# Mutating a nanobody against ribosomal protein uL22

The target is uL22, a protein of the large ribosomal subunit, from Alphaproteobacteria. The site is a helical surface with adjoining loops, where hydrophobic side chains lie among charged and polar ones.

Target sequence: MAAKLQDGMALATTKNLKVSMQKLNLVAAMIRGKKVEKAMNELQFSRKRIAQDVLKTLKSAVANAENNHNLDIDELYVNEAYVGKNLVLKRWKARARGRVGRIKKPFSQLTVVVKQSENEDSN

Starting nanobody: QVQLVESGGGSVQAGGSLRLSCAASGSTSNIYYLGWYRQAPGKQRELVAAIWITGVTVYADFVKGRFTISRDNAKNTVYLQMNSLKPEDTAVYYCKATEDPSGWDGRKESYWGQGTQVTVSS

Backbone model:
Amino acid sequence: MAAKLQDGMALATTKNLKVSMQKLNLVAAMIRGKKVEKAMNELQFSRKRIAQDVLKTLKSAVANAENNHNLDIDELYVNEAYVGKNLVLKRWKARARGRVGRIKKPFSQLTVVVKQSENEDSN
Amino acid sequence: QVQLVESGGGSVQAGGSLRLSCAASGSTSNIYYLGWYRQAPGKQRELVAAIWITGVTVYADFVKGRFTISRDNAKNTVYLQMNSLKPEDTAVYYCKATEDPSGWDGRKESYWGQGTQVTVSS
Repeated sequence: MAAKLQDGMALATTKNLKVSMQKLNLVAAMIRGKKVEKAMNELQFSRKRIAQDVLKTLKSAVANAENNHNLDIDELYVNEAYVGKNLVLKRWKARARGRVGRIKKPFSQLTVVVKQSENEDSN
Repeated sequence: QVQLVESGGGSVQAGGSLRLSCAASGSTSNIYYLGWYRQAPGKQRELVAAIWITGVTVYADFVKGRFTISRDNAKNTVYLQMNSLKPEDTAVYYCKATEDPSGWDGRKESYWGQGTQVTVSS
């Protein structure tokens, strides 16, 4: 479950990413704290295969911010980008009776939280 | 300092296509973002598609591949190609432009156009 959202935030989650948590987190770390335009641009031109899936998740979070939370998407930055373990299908191997082998396929999930700059809020 | 003029709206049958244009004039050198928004009567304005100066784009989920945003920097014009139109797409479509993101800490300037009506008949 994603953490509760504060005002000025929106998120998107992509499950069933065929990548290890470690590899996914390297790409997620690239975008933490960056303005969404810069983050999307770096992902678009990344040579890493998974970066396009991260980009898709980030774009979904940005669209949600405007349409579901009334945030100005031109003022957003990546507040959080965190990875979690998704379904892991272990490899089963046939052995002498009683064992079944499964191929382990590491699947991860990514949650991207975007936030509108607090400098635009009334204080 | 920036004026936005939308054009290309009109009435079409469901399944039809329209191409909207948003022409920017004035002091346009610092524009980093242009977006298309729509508002149906009695509803909140919602994002349709956006494009940043680097060419990165975002689309609302309801677009589902039917619309394409593009830009011509030489003409300071952004286009929204709308295909497979549905009656639900009926709305006033607005263009928004935003200057220089370096001031997102409170120095943002944003501009809206007057809007262009799109009507899709069943």

The target's helices contribute residues including E37, M40, N41, K59, V62 and E66, and one loop supplies D72, I73, D74 and E75. Numbering is sequential along each chain and follows no antibody scheme.

All structures and outcomes here come from computation, not measurement. Each variant is built on the best design so far and compared with it, and only improvements are carried forward. Mutations are always in the binder.

## W52D and S102E

W52, in CDR2, packs against the target's E37, M40 and I73, while S102, in CDR3, has no steady contact. With W52D and S102E, the complex is predicted to form far less readily. No reliable pose emerges. Aspartate removes a large ring and brings negative charge near E37, a likely cost, although S102E may contribute.

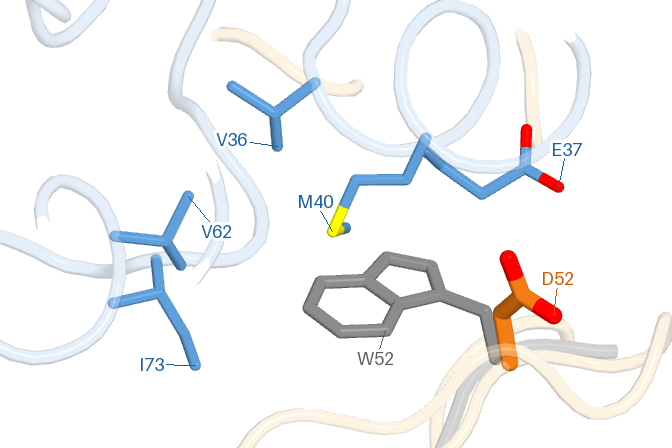
W52D overlaid on the earlier pose near E37, M40 and I73, with the old side chain gray, the new one orange and target residues blue. In every panel, a dashed line is a polar contact in that particular model; the text follows the consensus of the predictions, so the two can differ.

## W52H and D105T

This variant pairs W52H with D105T in CDR3, where the aspartate only grazes the target's N119. The binder is expected to hold on much more loosely, and its placement is uncertain. Histidine is aromatic, but perhaps too small and polar to cover M40 and I73 as tryptophan does.

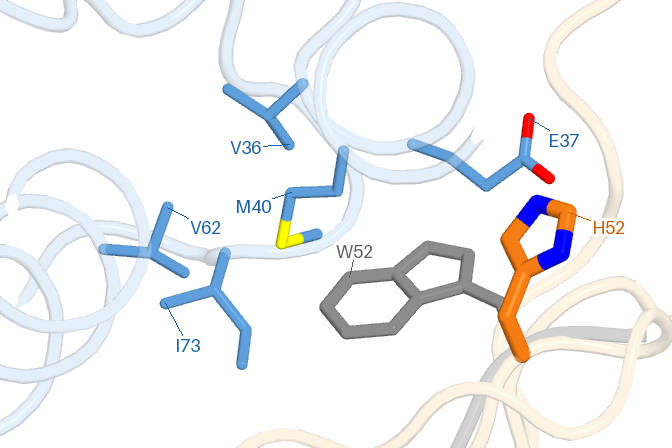
W52H overlaid on the earlier pose near the target's E37, M40 and I73.

## W52K and K108F

W52K accompanies K108F, which replaces a CDR3 lysine that forms salt bridges with the target's D72, D74 and E75. For predicted binding, the pair is very harmful, leaving no dependable pose. Losing either the ring or the charge pairing could be responsible.

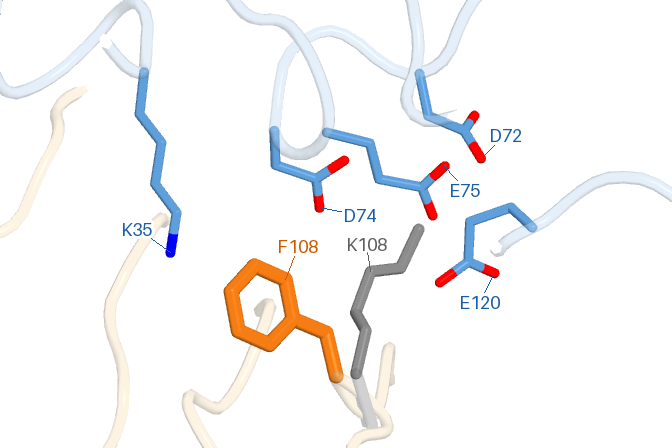
K108F overlaid on the earlier pose near the target's D72, D74 and E75.

## T57E

T57, in CDR2, makes a backbone hydrogen bond to the target's K59. The prediction classes T57E as affinity-reducing, with no trustworthy pose. Glutamate could in principle keep a backbone bond, so the contacts do not explain the loss.

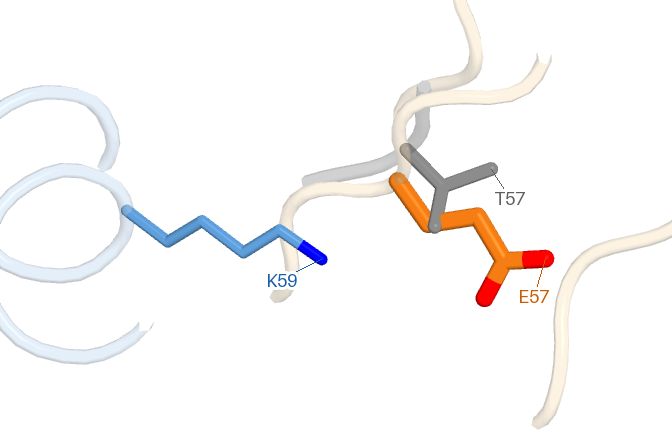
T57E beside the target's K59.

## Y33G and T98L

Y33, in CDR1, rests on the target's I73 and D74, and T98, in CDR3, both packs and hydrogen-bonds with D74. Computed affinity following Y33G and T98L turns out much lower, and the pose is unresolved. Glycine offers no side chain to cover I73, and leucine may fit poorly beside D74, but the effects cannot be separated.

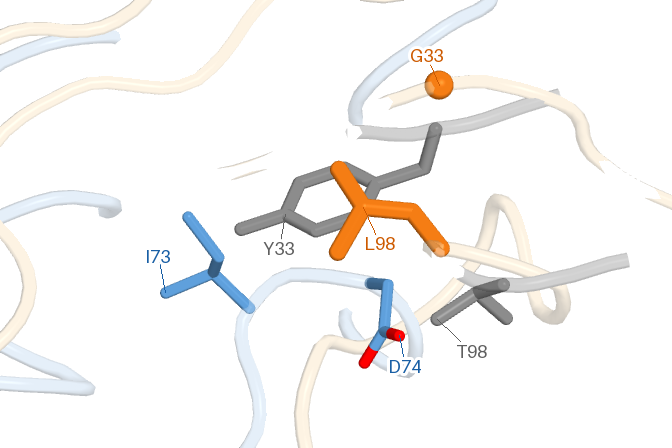
Y33G and T98L overlaid on the earlier pose near the target's I73 and D74.

## Y33K and W52Y

Both Y33 and W52 lean on the target's I73. If they become lysine and tyrosine respectively, the modelled complex forms far less readily and has no reliable geometry. A charged residue and a smaller ring may together leave I73 poorly covered.

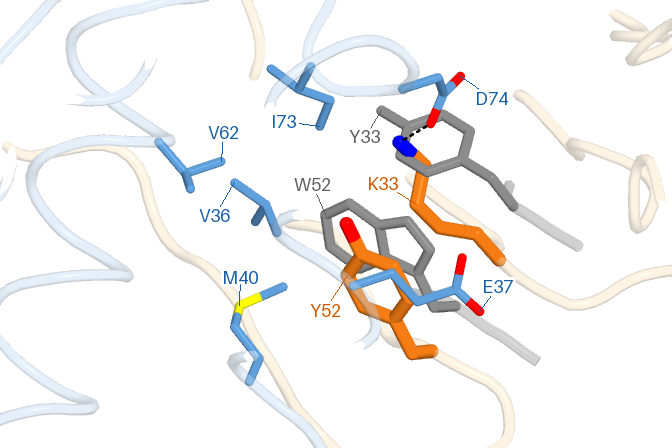
W52Y and Y33K with target residues including M40, I73 and D74.

## Y33L and T54L

Here Y33L, over I73 and D74, is combined with T54L in CDR2, where threonine hydrogen-bonds to the target's E37 and packs against N41. The binder is predicted to hold on more tightly, and both mutations are kept.

L33 still touches I73 and D74, and L54 packs against E37. The threonine's hydrogen bond disappears, as do the binder's K96 salt bridge and T98 hydrogen bond to D74. Better nonpolar packing may outweigh these losses, though neither leucine can be credited alone.

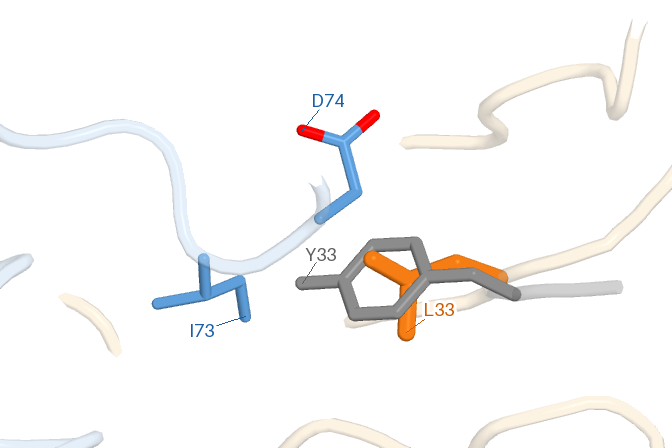
Y33L beside the target's I73 and D74.

## L54P and V58F

L54 now lies against E37, while V58, also in CDR2, nestles among the target's M40, K59, V62 and A63. L54P with V58F is strongly detrimental to modelled binding, and no convincing pose is found. Proline may distort the loop, or phenylalanine may overfill the space that valine occupies.

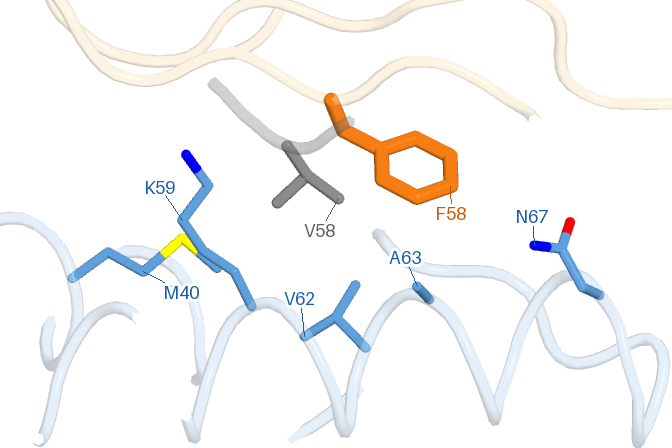
V58F among the target's M40, K59, V62, A63 and N67.

## T57A and E99K

T57A alters the residue whose backbone bonds to K59, and E99K reverses a CDR3 charge with no steady target contact. This variant is classed as sharply affinity-reducing in the prediction, without a dependable pose. Together with T57E, it suggests that threonine helps shape CDR2, although E99K could also be the cause.

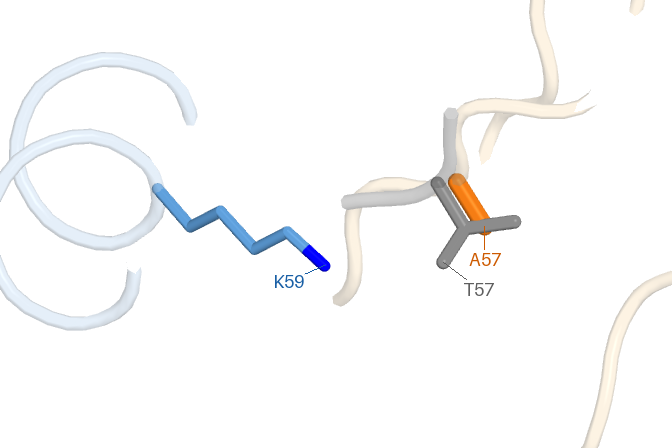
T57A overlaid on the earlier pose near the target's K59.

## I53R and S110H

I53, in CDR2, only brushes the target's E37, and S110, in CDR3, has no lasting contact. Predicted affinity following I53R and S110H comes out higher, so both are carried forward.

R53 still only brushes E37, H110 lightly touches D72 and D74, and the binder's Y32 gains packing against D74. Added positive charge may suit this acidic surface, but no new salt bridge appears, and the contribution of each mutation is unknown.

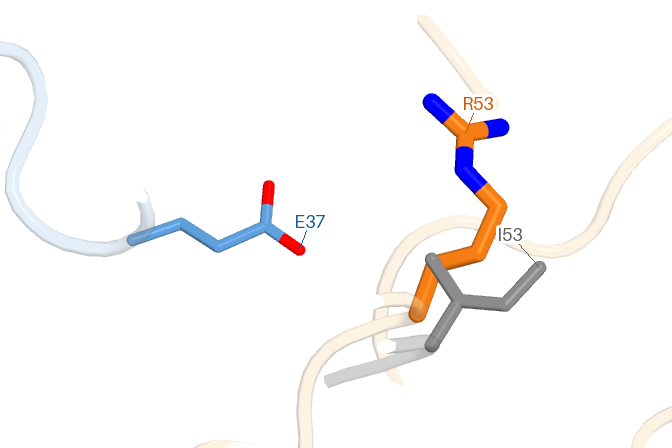
I53R beside the target's E37.

## G106S

G106, in CDR3, has no steady contact with the target. With G106S, the complex is expected to form less readily. Serine makes no steady contact either, but the binder's K108 loses its salt bridge to D74. Glycine may permit a loop shape that serine disfavors.

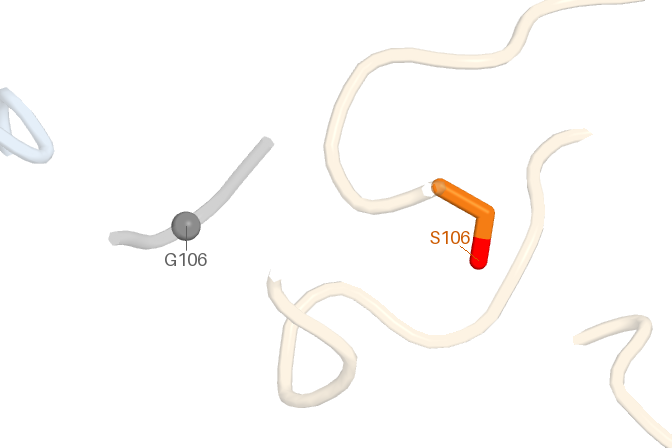
G106S with the old binder overlaid on the new pose and no target residue near enough to draw.

## V56L and D105T

V56, in CDR2, packs against the target's E37, M40 and N41, whereas D105 has no steady partner. After V56L and D105T, the modelled binder grips more loosely.

L56 keeps M40 and N41 and reaches Q44 but leaves E37, while neighboring L54 loses its packing on E37 and N41. T105 finds no partner. The longer leucine may displace the CDR2 tip, though D105T is not tested alone.

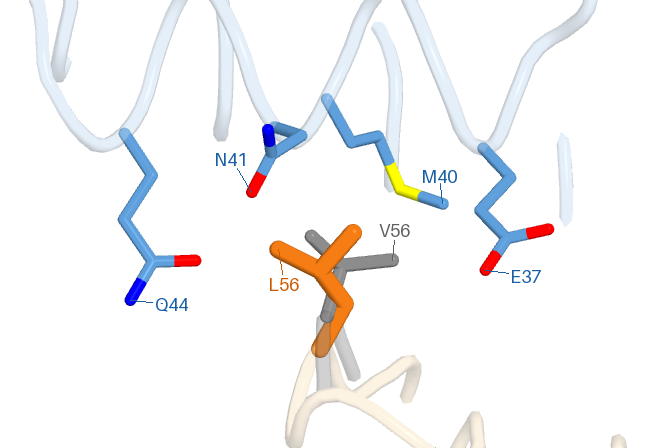
V56L with the target's E37, M40, N41 and Q44.

## L54W and D105N

In the best design so far, L54 packs against E37 and N41 and makes a backbone hydrogen bond to E37, while D105 still has no steady contact. L54W with D105N is harmful to predicted binding.

W54 keeps both packing contacts but loses the hydrogen bond, and N105 gains nothing. The bulky ring may shift the backbone, although removing the charge at 105 could also matter.

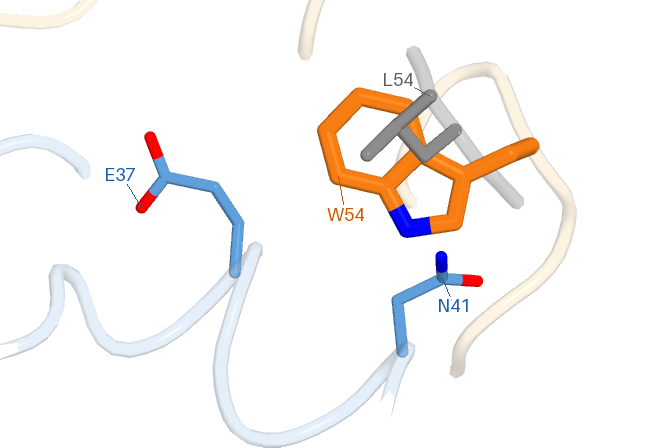
L54W beside the target's E37 and N41.

## L33I and W52I

L33 touches the target's I73 and D74, and W52 spans E37, M40 and I73. Changing both to isoleucine is computed to be strongly affinity-reducing, with no reliable pose. Both positions stay hydrophobic, which suggests that size and shape matter as well.

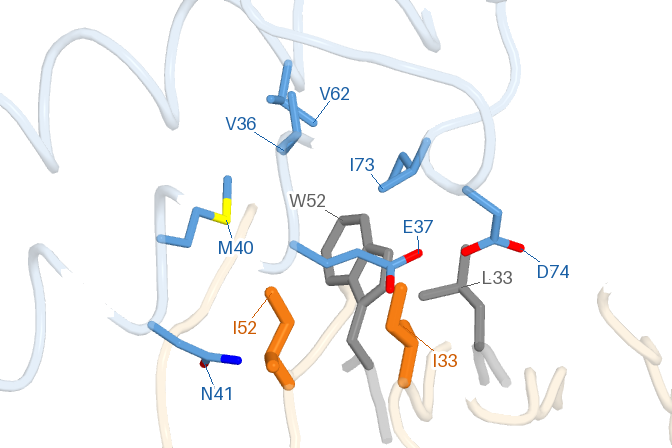
W52I and L33I with target residues including E37, M40, I73 and D74.

## T98V

T98 packs against the target's D74 but no longer hydrogen-bonds to it. Following T98V, predicted affinity turns out much higher, and the mutation is kept.

V98 retains the packing, and the binder's H110 gains a hydrogen bond to D74. Meanwhile, D74 loses its contact with L33 and its salt bridge with K108. Valine has nearly the shape of threonine, so the likely benefit is replacing a poorly satisfied hydroxyl with a methyl group. Since the K108–D74 bridge also disappears with G106S, its loss alone cannot explain either outcome.

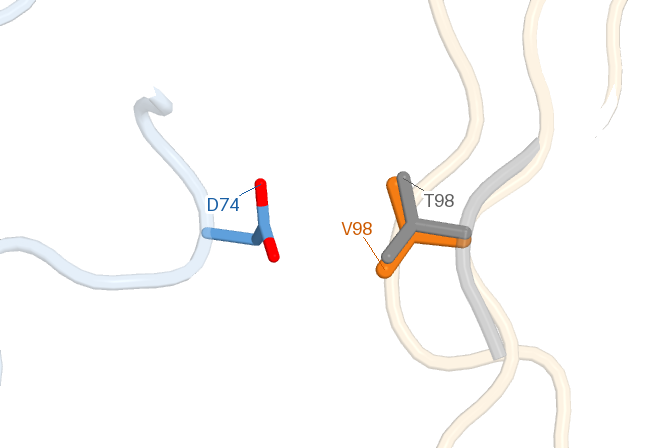
T98V beside the target's D74.

## The resulting design

The best design overall carries Y33L, I53R, T54L, T98V and S110H. It is predicted to bind far better than the starting nanobody, with a confidently modelled interface.

Final sequence: QVQLVESGGGSVQAGGSLRLSCAASGSTSNIYLLGWYRQAPGKQRELVAAIWRLGVTVYADFVKGRFTISRDNAKNTVYLQMNSLKPEDTAVYYCKAVEDPSGWDGRKEHYWGQGTQVTVSS

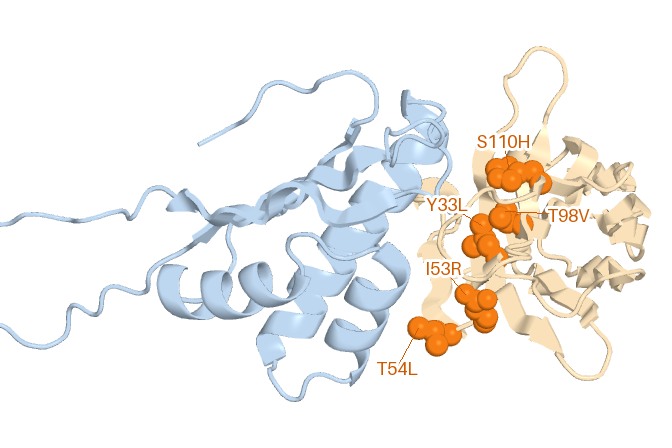
The final complex, with the target pale blue, the binder pale orange and side chains that differ from the start as orange spheres.

## What the predictions favor

On the helical surface, the predictions favor tryptophan at binder position 52, spanning the target's E37, M40, V62 and I73. Every variant replacing it fares far worse, though each has a second mutation. Compact valines at 56 and 58 cover M40, with leucine at 33 against I73 and at 54 against E37 and N41. The backbones of R53 and L54 bond to E37, and that of T57 to K59. In the binder's framework, Y37 and L47 hold E66 and N67.

At the acidic loop, the models favor valine at 98 against D74, histidine at 110 as its hydrogen-bond partner, and lysine at 108 paired with E75. The binder's Y32 reaches both E37 and D74, and its D105 pairs with the target's K35.

The predictions argue against shrinking W52, enlarging V56 or V58, placing proline or tryptophan at 54, and replacing T57 or G106. Only the last two cautions are supported by single mutations.